A minibinder for a DUF6082 family protein from Streptomyces

The target is a DUF6082 family protein from Streptomyces, and the site in question is mostly helical. Its middle is greasy, lined with leucine, alanine, methionine, valine and phenylalanine side chains. Its edges are polar, with several arginines, a histidine and a few acids. A binder therefore has two jobs at once: to cover the greasy middle with side chains of the right size, and to offer the edges suitable charges and hydrogen bonds.

Every structure and every verdict below is computed: each is a model's opinion of the interface, not a laboratory result. Whether any of these proteins really binds is unknown.

Target sequence: MKEPDTGASPFGCEVLLVGNQLDWLNQVFTNPDLDELWKPEDMKSGDYTQLMSANRLICALSLRHCLGRVRDGHLPCYAAMVMSSDVCRRYWQRFGDLRAQEAEGDERTEHFTRVLDHAAKNHPQAQPIAA
Starting binder sequence: SNDEIVDSLEEVFEASQVVFKEISSLEDKRFFKSFIIAFKKLVQSIIEENEENGDDDNDDLEELLFAIEMAEVLIELEIAQQQ

Predicted complex (target, then binder):
């Protein structure tokens, strides 16, 4: 395996690492044996597959944000888009605190996580509908 | 101008997200997915044309393309939940 391009761009390594993670997650979607290795015991395969799709989406948005490819005023709109999905809100309920803990000490990632958290908690279906 | 084109495409995308929140039937969701895929291809072709003409400043269009790709994933998730 060749090393990432360590001499040209600091973002090259991040893109390679995210790309490899997405390839692994894609293999989980297409290989039932790998799906069984990663899936929590209390979760159906279909639910796990959907949560992994939400993970890929949020990781892709996180990467573009970290690379400066998301205009700062647009992130709340993208977060609202993501959290309009019940699947993505379920993902955030399970993994949002972990992502926030992992973001500590990195201002860009803290901002990203905070914006997504607000979108998830402020979505009408994330709270029981009062009426 | 290119700025006017980008603004118009962004307005179309924003309108599509209002529609996405309002549709409920599987048939409408499949139609919306077809629209999103066509819109993605349109934006991709505009980026390619600009690059062929030596215009490398496509940051706004590339961000829009990503937003369209996000919408594609989200409609696929909606359809999968109803199957």
């Amino acid at each position: 395996m060749k090393e990432p391009d360590t001499g040209a761009s600091p973002f090259g390594c991040e893109v390679l690492l995210v790309g490899n993670q997405l390839d692994w997650l894609n293999q989980v979607f297409t290989n039932p044996d790998l799906d069984e290795l990663w899936k929590p015991e209390d979760m159906k395969s279909g639910d796990y597959t959907q949560l992994m799709s939400a993970n890929r989406l949020i990781c892709a948005l996180s990467l573009r944000h970290c690379l400066g490819r998301v205009r700062d005023g647009h992130l709340p709109c993208y977060a609202a888009m993501v959290m309009s999905s019940d699947v993505c809100r379920r993902y955030w309920q399970r993994f949002g605190d972990l992502r926030a803990q992992e973001a500590e000490g990195d201002e860009r990632t803290e901002h990203f996580t905070r914006v997504l958290d607000h979108a998830a908690k402020n979505h009408p279906q994330a709270q029981p509908i009062a009426a | 101008s290119n700025d006017e084109i980008v603004d118009s495409l962004e307005e179309v995308f924003e309108a599509s997200q209002v529609v996405f929140k309002e549709i409920s039937s599987l048939e409408d969701k499949r139609f919306f997915k077809s629209f999103i895929i066509a819109f993605k291809k349109l934006v991709q072709s505009i980026i390619e044309e600009n690059e062929e003409n030596g215009d490398d400043d496509n940051d706004d269009l590339e961000e829009l393309l990503f937003a369209i790709e996000m919408a594609e994933v989200l409609i696929e998730l909606e359809i999968a939940q109803q199957q």

The starting binder is an 83-residue helical protein that meets the target with its first and third helices. On helix 3, Phe66, Met70, Val73, Leu74 and Leu77 cover the greasy middle, around the target's Leu57, Leu61, Met81 and Val87. On helix 1, Phe13 lies against the target's Met81. At the edge, the binder's Glu10, Asp60 and Glu63 all form salt bridges with the target's Arg71, and its Gln81 hydrogen-bonds to the target's Asp86. This design is the first incumbent, and each mutant is compared with the incumbent of its moment.

For this binder, V6E/E22T is predicted to help binding, and the mutant becomes the incumbent. Both substitutions are on helix 1. Val6 has no steady target contact, while Glu6 comes just within reach of the target's Arg71. Position 22 touches nothing before or after. An added negative charge near an arginine is a plausible reason, but the two changes are not separated.

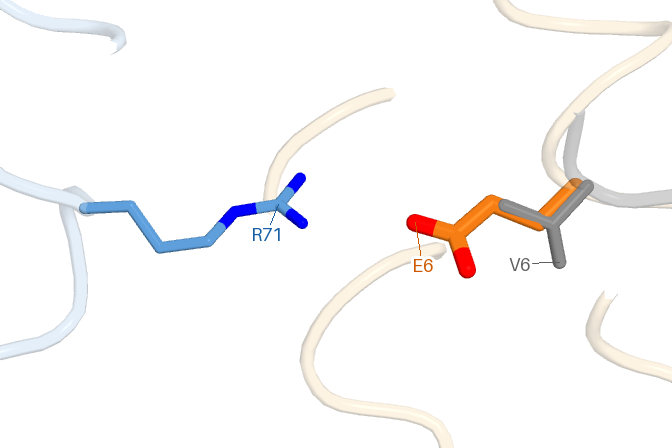
V6E beside the target's Arg71, with the old side chain in gray, the new one in orange and the target residue in blue. Each close-up shows one of several predicted models, with close polar atoms joined by dashes; the text follows the consensus of the predictions, so the two can differ.

Next, E78I/Q81H is grafted onto the incumbent, and the predicted grip on the target loosens badly; the incumbent stays. Both positions are near the end of helix 3. Ile78, like Glu78, makes no steady contact. Gln81 gives up its hydrogen bond to the target's Asp86 and its packing on Val87, and His81 bonds to the target's Gln50 instead. The binder's Phe13 and Met70 both lose the target's Met81. The pair probably disturbs how the helices sit, though neither change can be blamed alone.

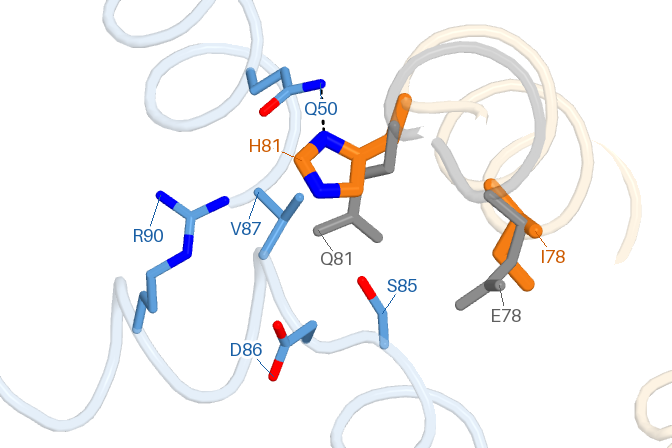
E78I/Q81H, with the target's Gln50, Asp86, Val87 and Arg90 among the residues drawn.

The binder is altered by D60Y, on helix 3. Its predicted grip on the target is thereby loosened, and the mutant is dropped. Asp60 holds the target's Arg71 through a salt bridge, while Tyr60 finds no steady partner. The binder's Glu10 also loses its salt bridge with Arg71. The likely reason is charge: tyrosine is neutral and cannot replace an acid's pull on arginine.

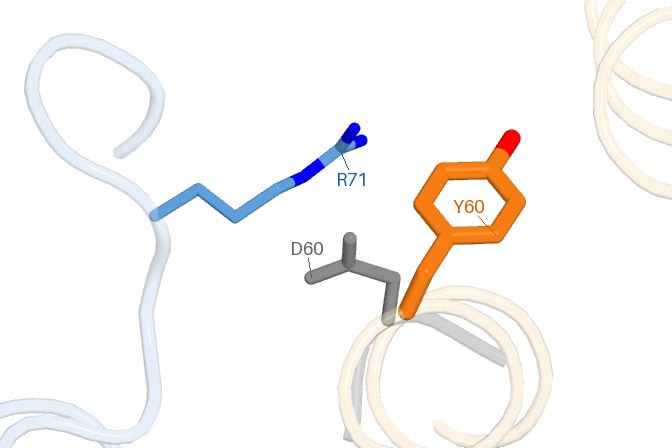
D60Y beside the target's Arg71.

For this binder, D59Q/F66Y/E69G is predicted to hinder binding severely, so the incumbent stands. In the incumbent, Asp59 forms a salt bridge with the target's Arg69, Phe66 packs on Ala60, Leu61 and Arg64, and Glu69 has no steady contact. The mutant gives no trustworthy placement on the target, so its new contacts cannot be read. Losing a charge, adding a hydroxyl to a greasy contact and putting flexible glycine into a helix could each contribute.

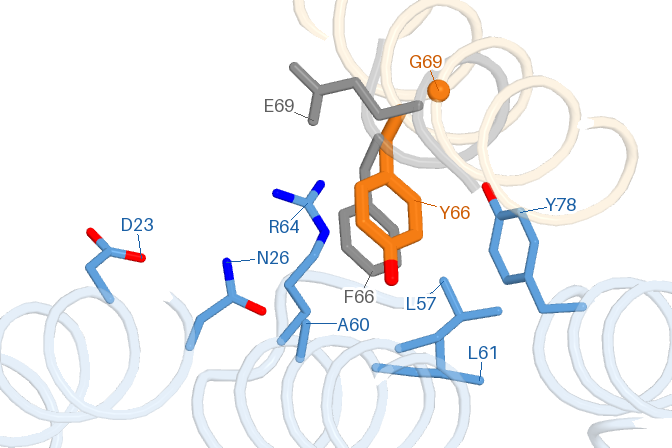
F66Y and E69G, with the target's Ala60, Leu61 and Arg64 among the residues drawn.

Grafting L74V onto the incumbent loosens its predicted grip on the target, and the substitution is not kept. Leu74, on helix 3, packs on the target's Leu57, Met81 and Val82. Val74 keeps only Met81. Valine is smaller than leucine, which probably leaves part of this greasy surface uncovered.

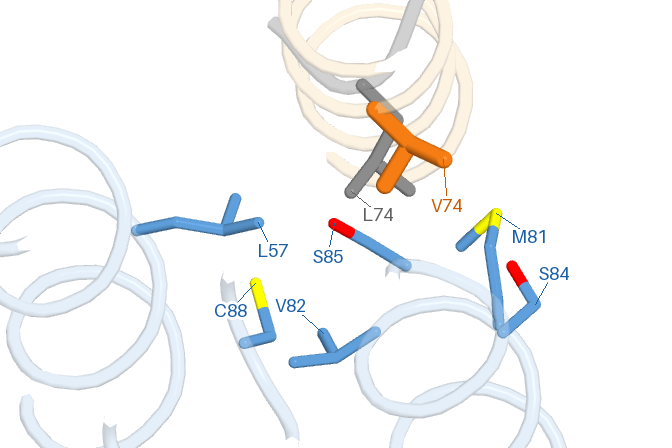
L74V, with the target's Leu57, Met81 and Val82 among the residues drawn.

The binder is altered by E51V/E63V/L77W. Its predicted grip on the target is thereby loosened by a wide margin, and the incumbent remains. Glu51, on helix 2, has no steady target contact. Glu63 is much busier, with a salt bridge to the target's Arg71 and hydrogen bonds to His74 and Tyr78. Leu77 packs on the target's Gln50 and Val87. No reliable pose emerges for the mutant. Valine cannot make Glu63's polar contacts and tryptophan is far bulkier than leucine, but the shares of blame are unknown.

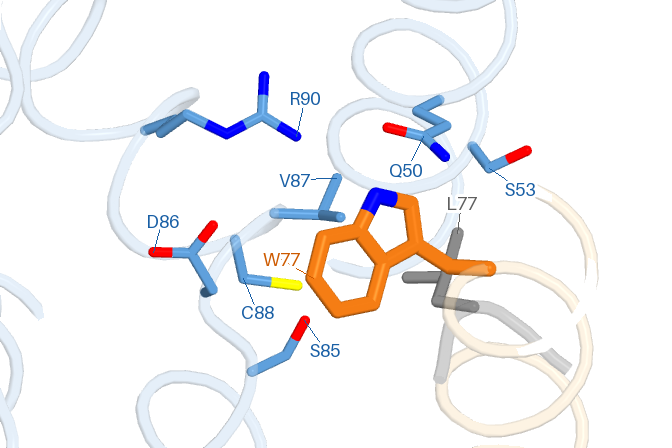
L77W laid onto the earlier design's pose, with the target's Gln50, Ser53 and Val87 among the residues drawn.

For this binder, E69F is predicted to hinder binding strongly, and it is not carried forward. Glu69 has no steady contact, whereas Phe69 packs on the target's Leu22 and Ala60. Even so, the whole pose shifts: the binder's Asp60 loses the target's Arg71, and its Phe13 trades Met81 for His74 and Cys77. The large ring probably finds its own greasy contacts at the expense of the others.

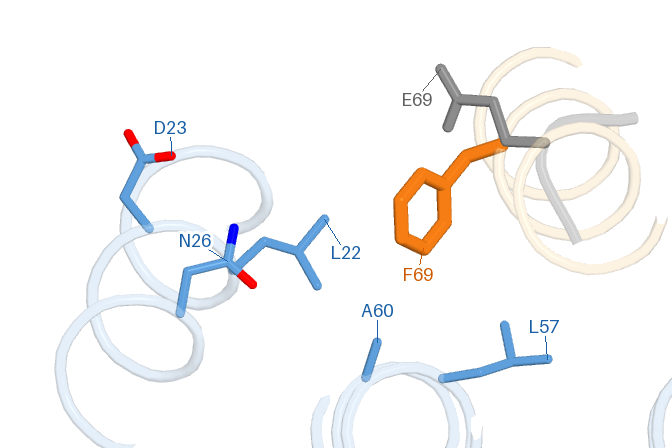
E69F, with the target's Leu22 and Ala60 among the residues drawn.

Position 74 comes up again as L74Y. Grafted onto the incumbent, it greatly loosens the predicted grip on the target, and the incumbent is unchanged. The leucine's contacts with the target's Leu57, Met81 and Val82 have no readable successor, because the mutant's pose is not dependable. Tyrosine is both larger and more polar than leucine, so a poor fit in this greasy spot is a reasonable inference.

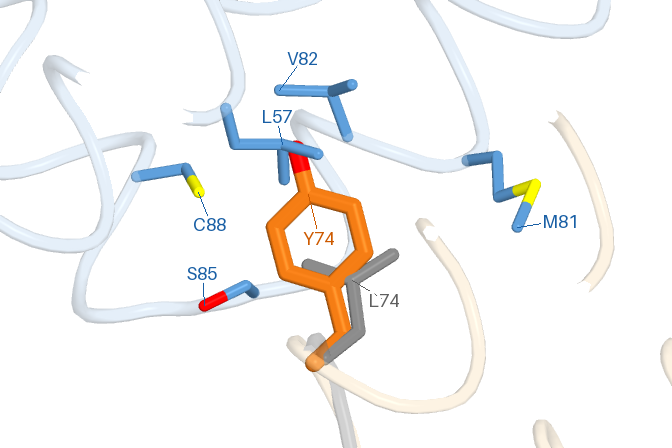
L74Y laid onto the earlier design's pose, with the target's Leu57, Met81 and Val82 among the residues drawn.

The binder is altered by E10Q/Q17S/L42E. Its predicted grip on the target is thereby tightened, and this mutant is the new incumbent. Glu10 gives up its salt bridge with the target's Arg71, and Gln10 sits only lightly near His74 and Cys77. Ser17 loses a faint touch on the target's Met81, and position 42, on helix 2, never reaches the target. Elsewhere on helix 1, the binder's Glu6 now hydrogen-bonds to the target's His74, Leu9 packs on that same histidine, and Phe13 reaches Cys77. These gains may outweigh the lost salt bridge, but no single substitution can claim the credit.

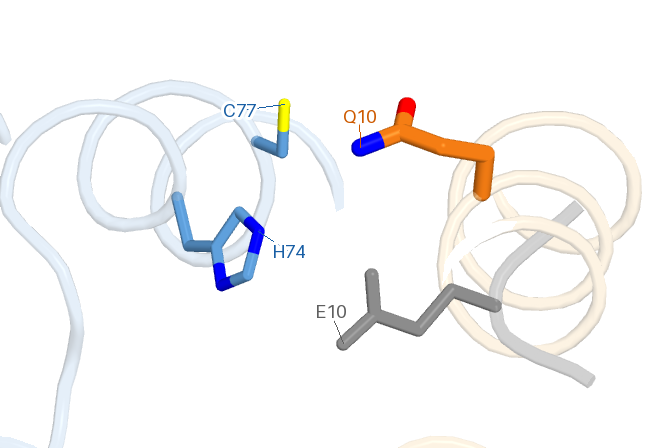
E10Q beside the target's His74 and Cys77, with the old binder laid onto the new pose.

For this binder, F13N/K21M/E62I is predicted to hinder binding severely, and the incumbent holds. Phe13 packs on the target's Cys77, Tyr78 and Met81; Asn13 loses Met81. Lys21 packs on the target's Pro124, and Met21 has no steady contact. Position 62 lies lightly against the target's Arg64 either way. Swapping a large greasy ring for a small polar group is a likely contributor, though the substitutions arrive together.

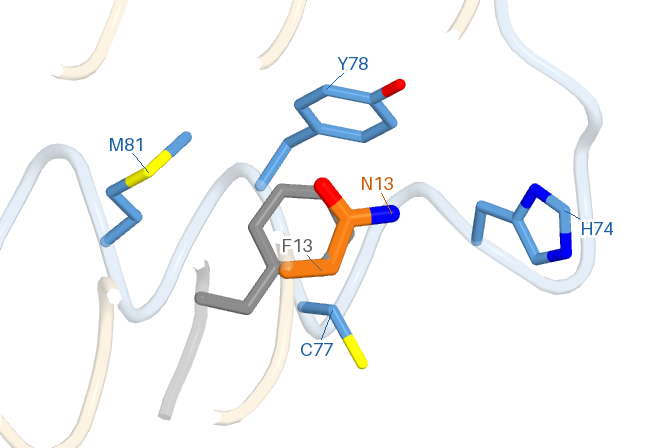
F13N beside the target's His74, Cys77, Tyr78 and Met81.

Grafting F66K/M70S/L77M onto the incumbent loosens its predicted grip on the target drastically, and the mutant is discarded. Phe66 and Met70 both pack on the target's Leu57-to-Leu61 stretch and Tyr78 region, and Leu77 packs on Ser53 and Val87. In the mutant, which settles in a different pose, none of the three positions keeps a steady contact. Placing a charge and a small polar group where greasy side chains were is the probable trouble, but the three effects cannot be separated.

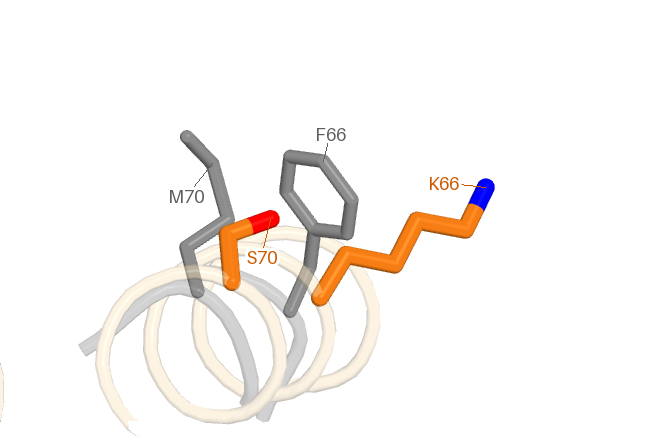
F66K and M70S, with the old binder laid onto the new pose and no target residue close enough to be drawn.

The binder is altered by F13V alone. Its predicted grip on the target is thereby loosened by a large margin, and the incumbent stays. Val13 still packs on the target's Cys77 and Met81 but loses Tyr78, and the binder's Met70 loses Met81. Valine is greasy too, so the shortfall is probably one of size.

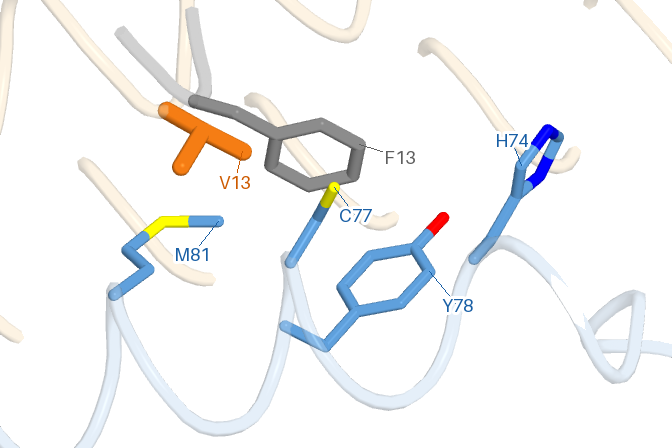
F13V beside the target's His74, Cys77, Tyr78 and Met81.

For this binder, E78A is predicted to be binding-neutral, and the incumbent is retained. Glu78 only grazes the target's Asp86, and Ala78 touches nothing steadily. Little is lost because little was there; two acids side by side have no attraction to offer.

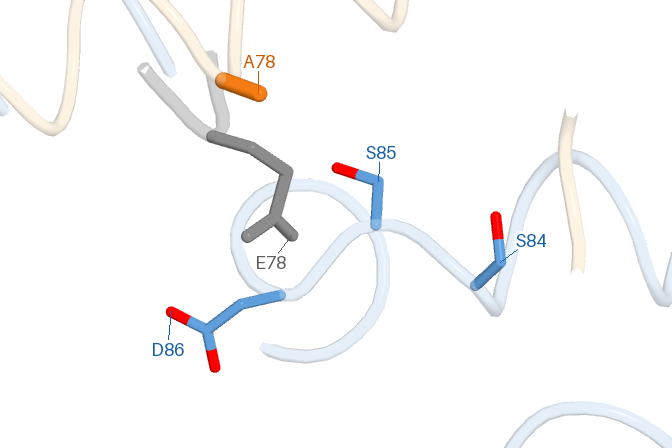
E78A, with the target's Ser84, Ser85 and Asp86.

Grafting V73K onto the incumbent leaves its predicted grip on the target about unchanged, and the substitution is not adopted. Val73 packs on the target's Phe29 and Leu57. Lys73 keeps Leu57 but loses Phe29, and the binder's Met70 loses Met81. Lysine's long carbon chain can probably still cover some greasy surface.

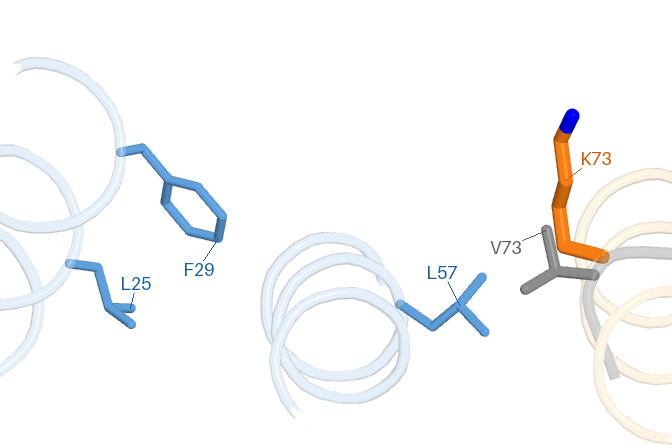
V73K beside the target's Leu25, Phe29 and Leu57.

The binder is altered by F20L, on helix 1. Its predicted grip on the target is thereby tightened, and the mutant takes over as the incumbent. Both Phe20 and Leu20 pack on the target's Ser84. Around them, the binder's Lys21 gains Ser84, and Gln81 gains a hydrogen bond to Arg90 while losing its packing on Val87. Met70 also loses Met81. The smaller side chain may let its neighbors settle better, but the contacts do not fully explain the gain.

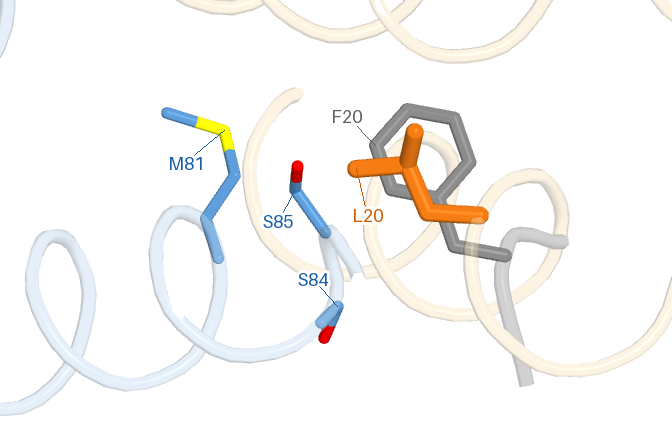
F20L beside the target's Met81, Ser84 and Ser85.

For this binder, D60Y/E78A is predicted to be binding-neutral, so the incumbent remains. Asp60 again gives up its salt bridge with the target's Arg71, but this time Tyr60 packs on that arginine. Ala78 loses faint touches on the target's Ser85 and Asp86, and the binder's Gln81 loses its bond to Arg90. An aromatic ring can rest favorably against arginine's positive charge, which may make up for the missing acid.

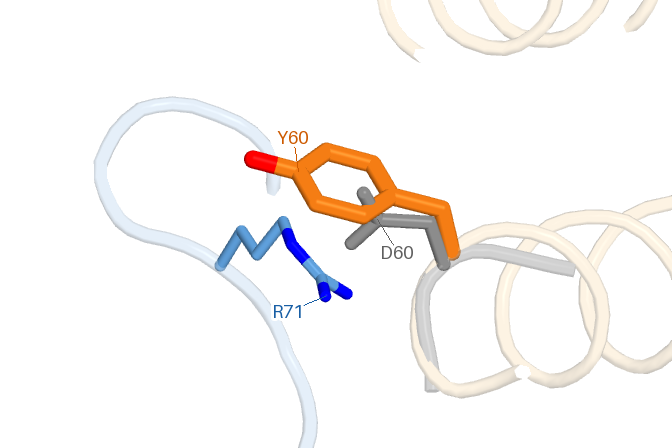
D60Y beside the target's Arg71.

Grafting S16T/D60Y onto the incumbent leaves its predicted grip on the target much as it was, and the incumbent is kept. Residue 16, on helix 1, packs on the target's Met81 as serine or as threonine. Tyr60 once more packs on Arg71 in place of the salt bridge. The binder's Ser17 gains a hydrogen bond to the target's Ser84, and Leu20 gains packing on Ser85. Threonine is only slightly larger than serine, which fits the small effect.

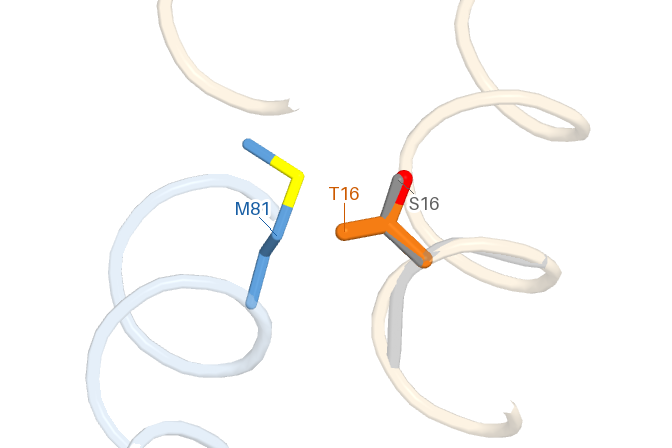
S16T beside the target's Met81.

The binder is altered by K21T/D60Y. Its predicted grip on the target is thereby kept about as it was, and the mutant is not carried forward. Lys21 packs on the target's Ser84 and His123, and the shorter Thr21 keeps only His123. Tyr60 packs on Arg71 as before. The contact lost at position 21 is probably a minor one.

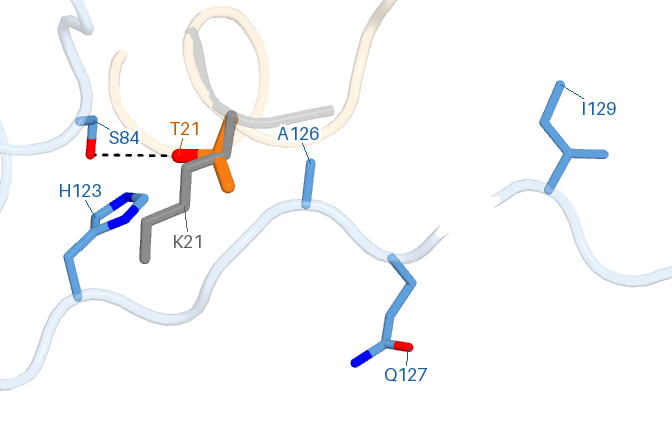
K21T, with the target's Ser84 and His123 among the residues drawn.

For this binder, F13S/S17L is predicted to hinder binding severely, and the incumbent stays in place. Ser13 keeps the target's Met81 but loses Cys77 and Tyr78. Leu17 packs on Ser84. The binder's Asn2 gains a hydrogen bond to the target's Arg71 and Glu62 a salt bridge with Arg69, yet Ser16 loses Met81 and Gln81 loses Arg90. Serine is too small to stand in for phenylalanine's greasy bulk, a likely cause, though Leu17 may share the blame.

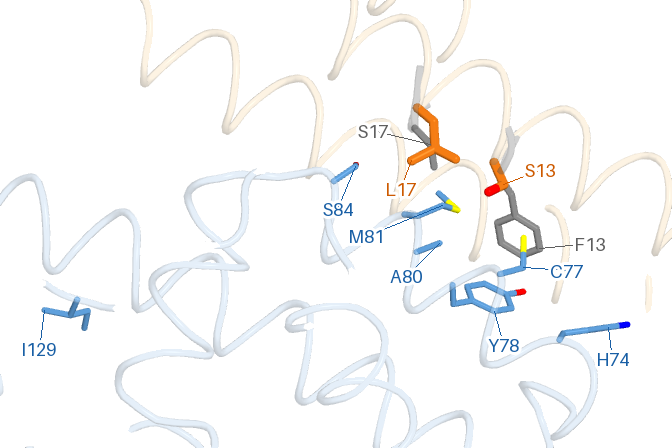
F13S/S17L, with the target's Cys77, Tyr78, Met81 and Ser84 among the residues drawn.

The best design overall is therefore the incumbent formed by F20L, which also carries V6E, E22T, E10Q, Q17S and L42E. It is predicted to bind far better than the starting design.

Final binder sequence: SNDEIEDSLQEVFEASSVVLKTISSLEDKRFFKSFIIAFKKEVQSIIEENEENGDDDNDDLEELLFAIEMAEVLIELEIAQQQ

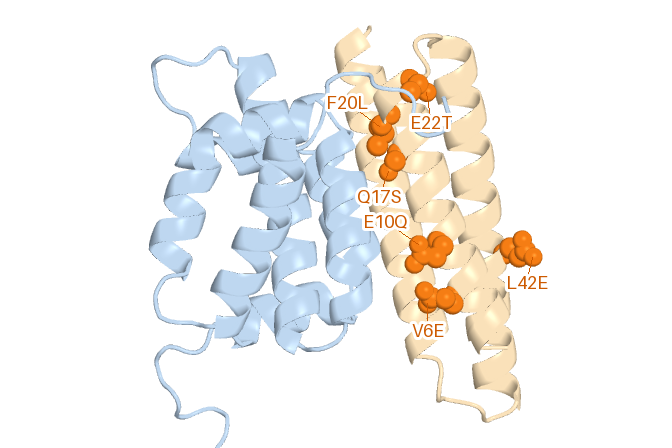
The whole final complex, with the target in pale blue, the binder in pale orange and the side chains that differ from the start as orange spheres.

What the predictions favor at this site is a well-sized greasy core. Position 13 wants phenylalanine, to reach the target's Cys77, Tyr78 and Met81: valine alone is far worse, and asparagine and serine fail in company. Position 74 wants leucine, since both the smaller valine and the larger tyrosine lose ground. Phe66, Met70 and Leu77 appear to matter as well, but their replacements were tested only in groups. Position 73 is more forgiving and accepts lysine, while position 20 favors leucine over phenylalanine.

Around that core, polar partners should match the target's edge. Glu63 bonds to the target's His74 and Tyr78, and Asp59 pairs with Arg69, though neither was tested alone. At position 60, facing Arg71, an acid is the safer choice; tyrosine costs binding in the earlier setting but is tolerated later, when it packs on the arginine. Glu6 and Gln10 belong to the better designs, with their separate shares unresolved. Gln81 bonds to Asp86 and Arg90, and its one replacement, histidine, came with a second change. Position 78 matters little when trimmed to alanine.

The things to avoid are shrinking Phe13, resizing Leu74, and putting a large ring at position 69, where a new greasy contact comes with a shifted pose. Polar or charged side chains in the greasy middle are also a poor bet, with Lys73 the tolerated exception.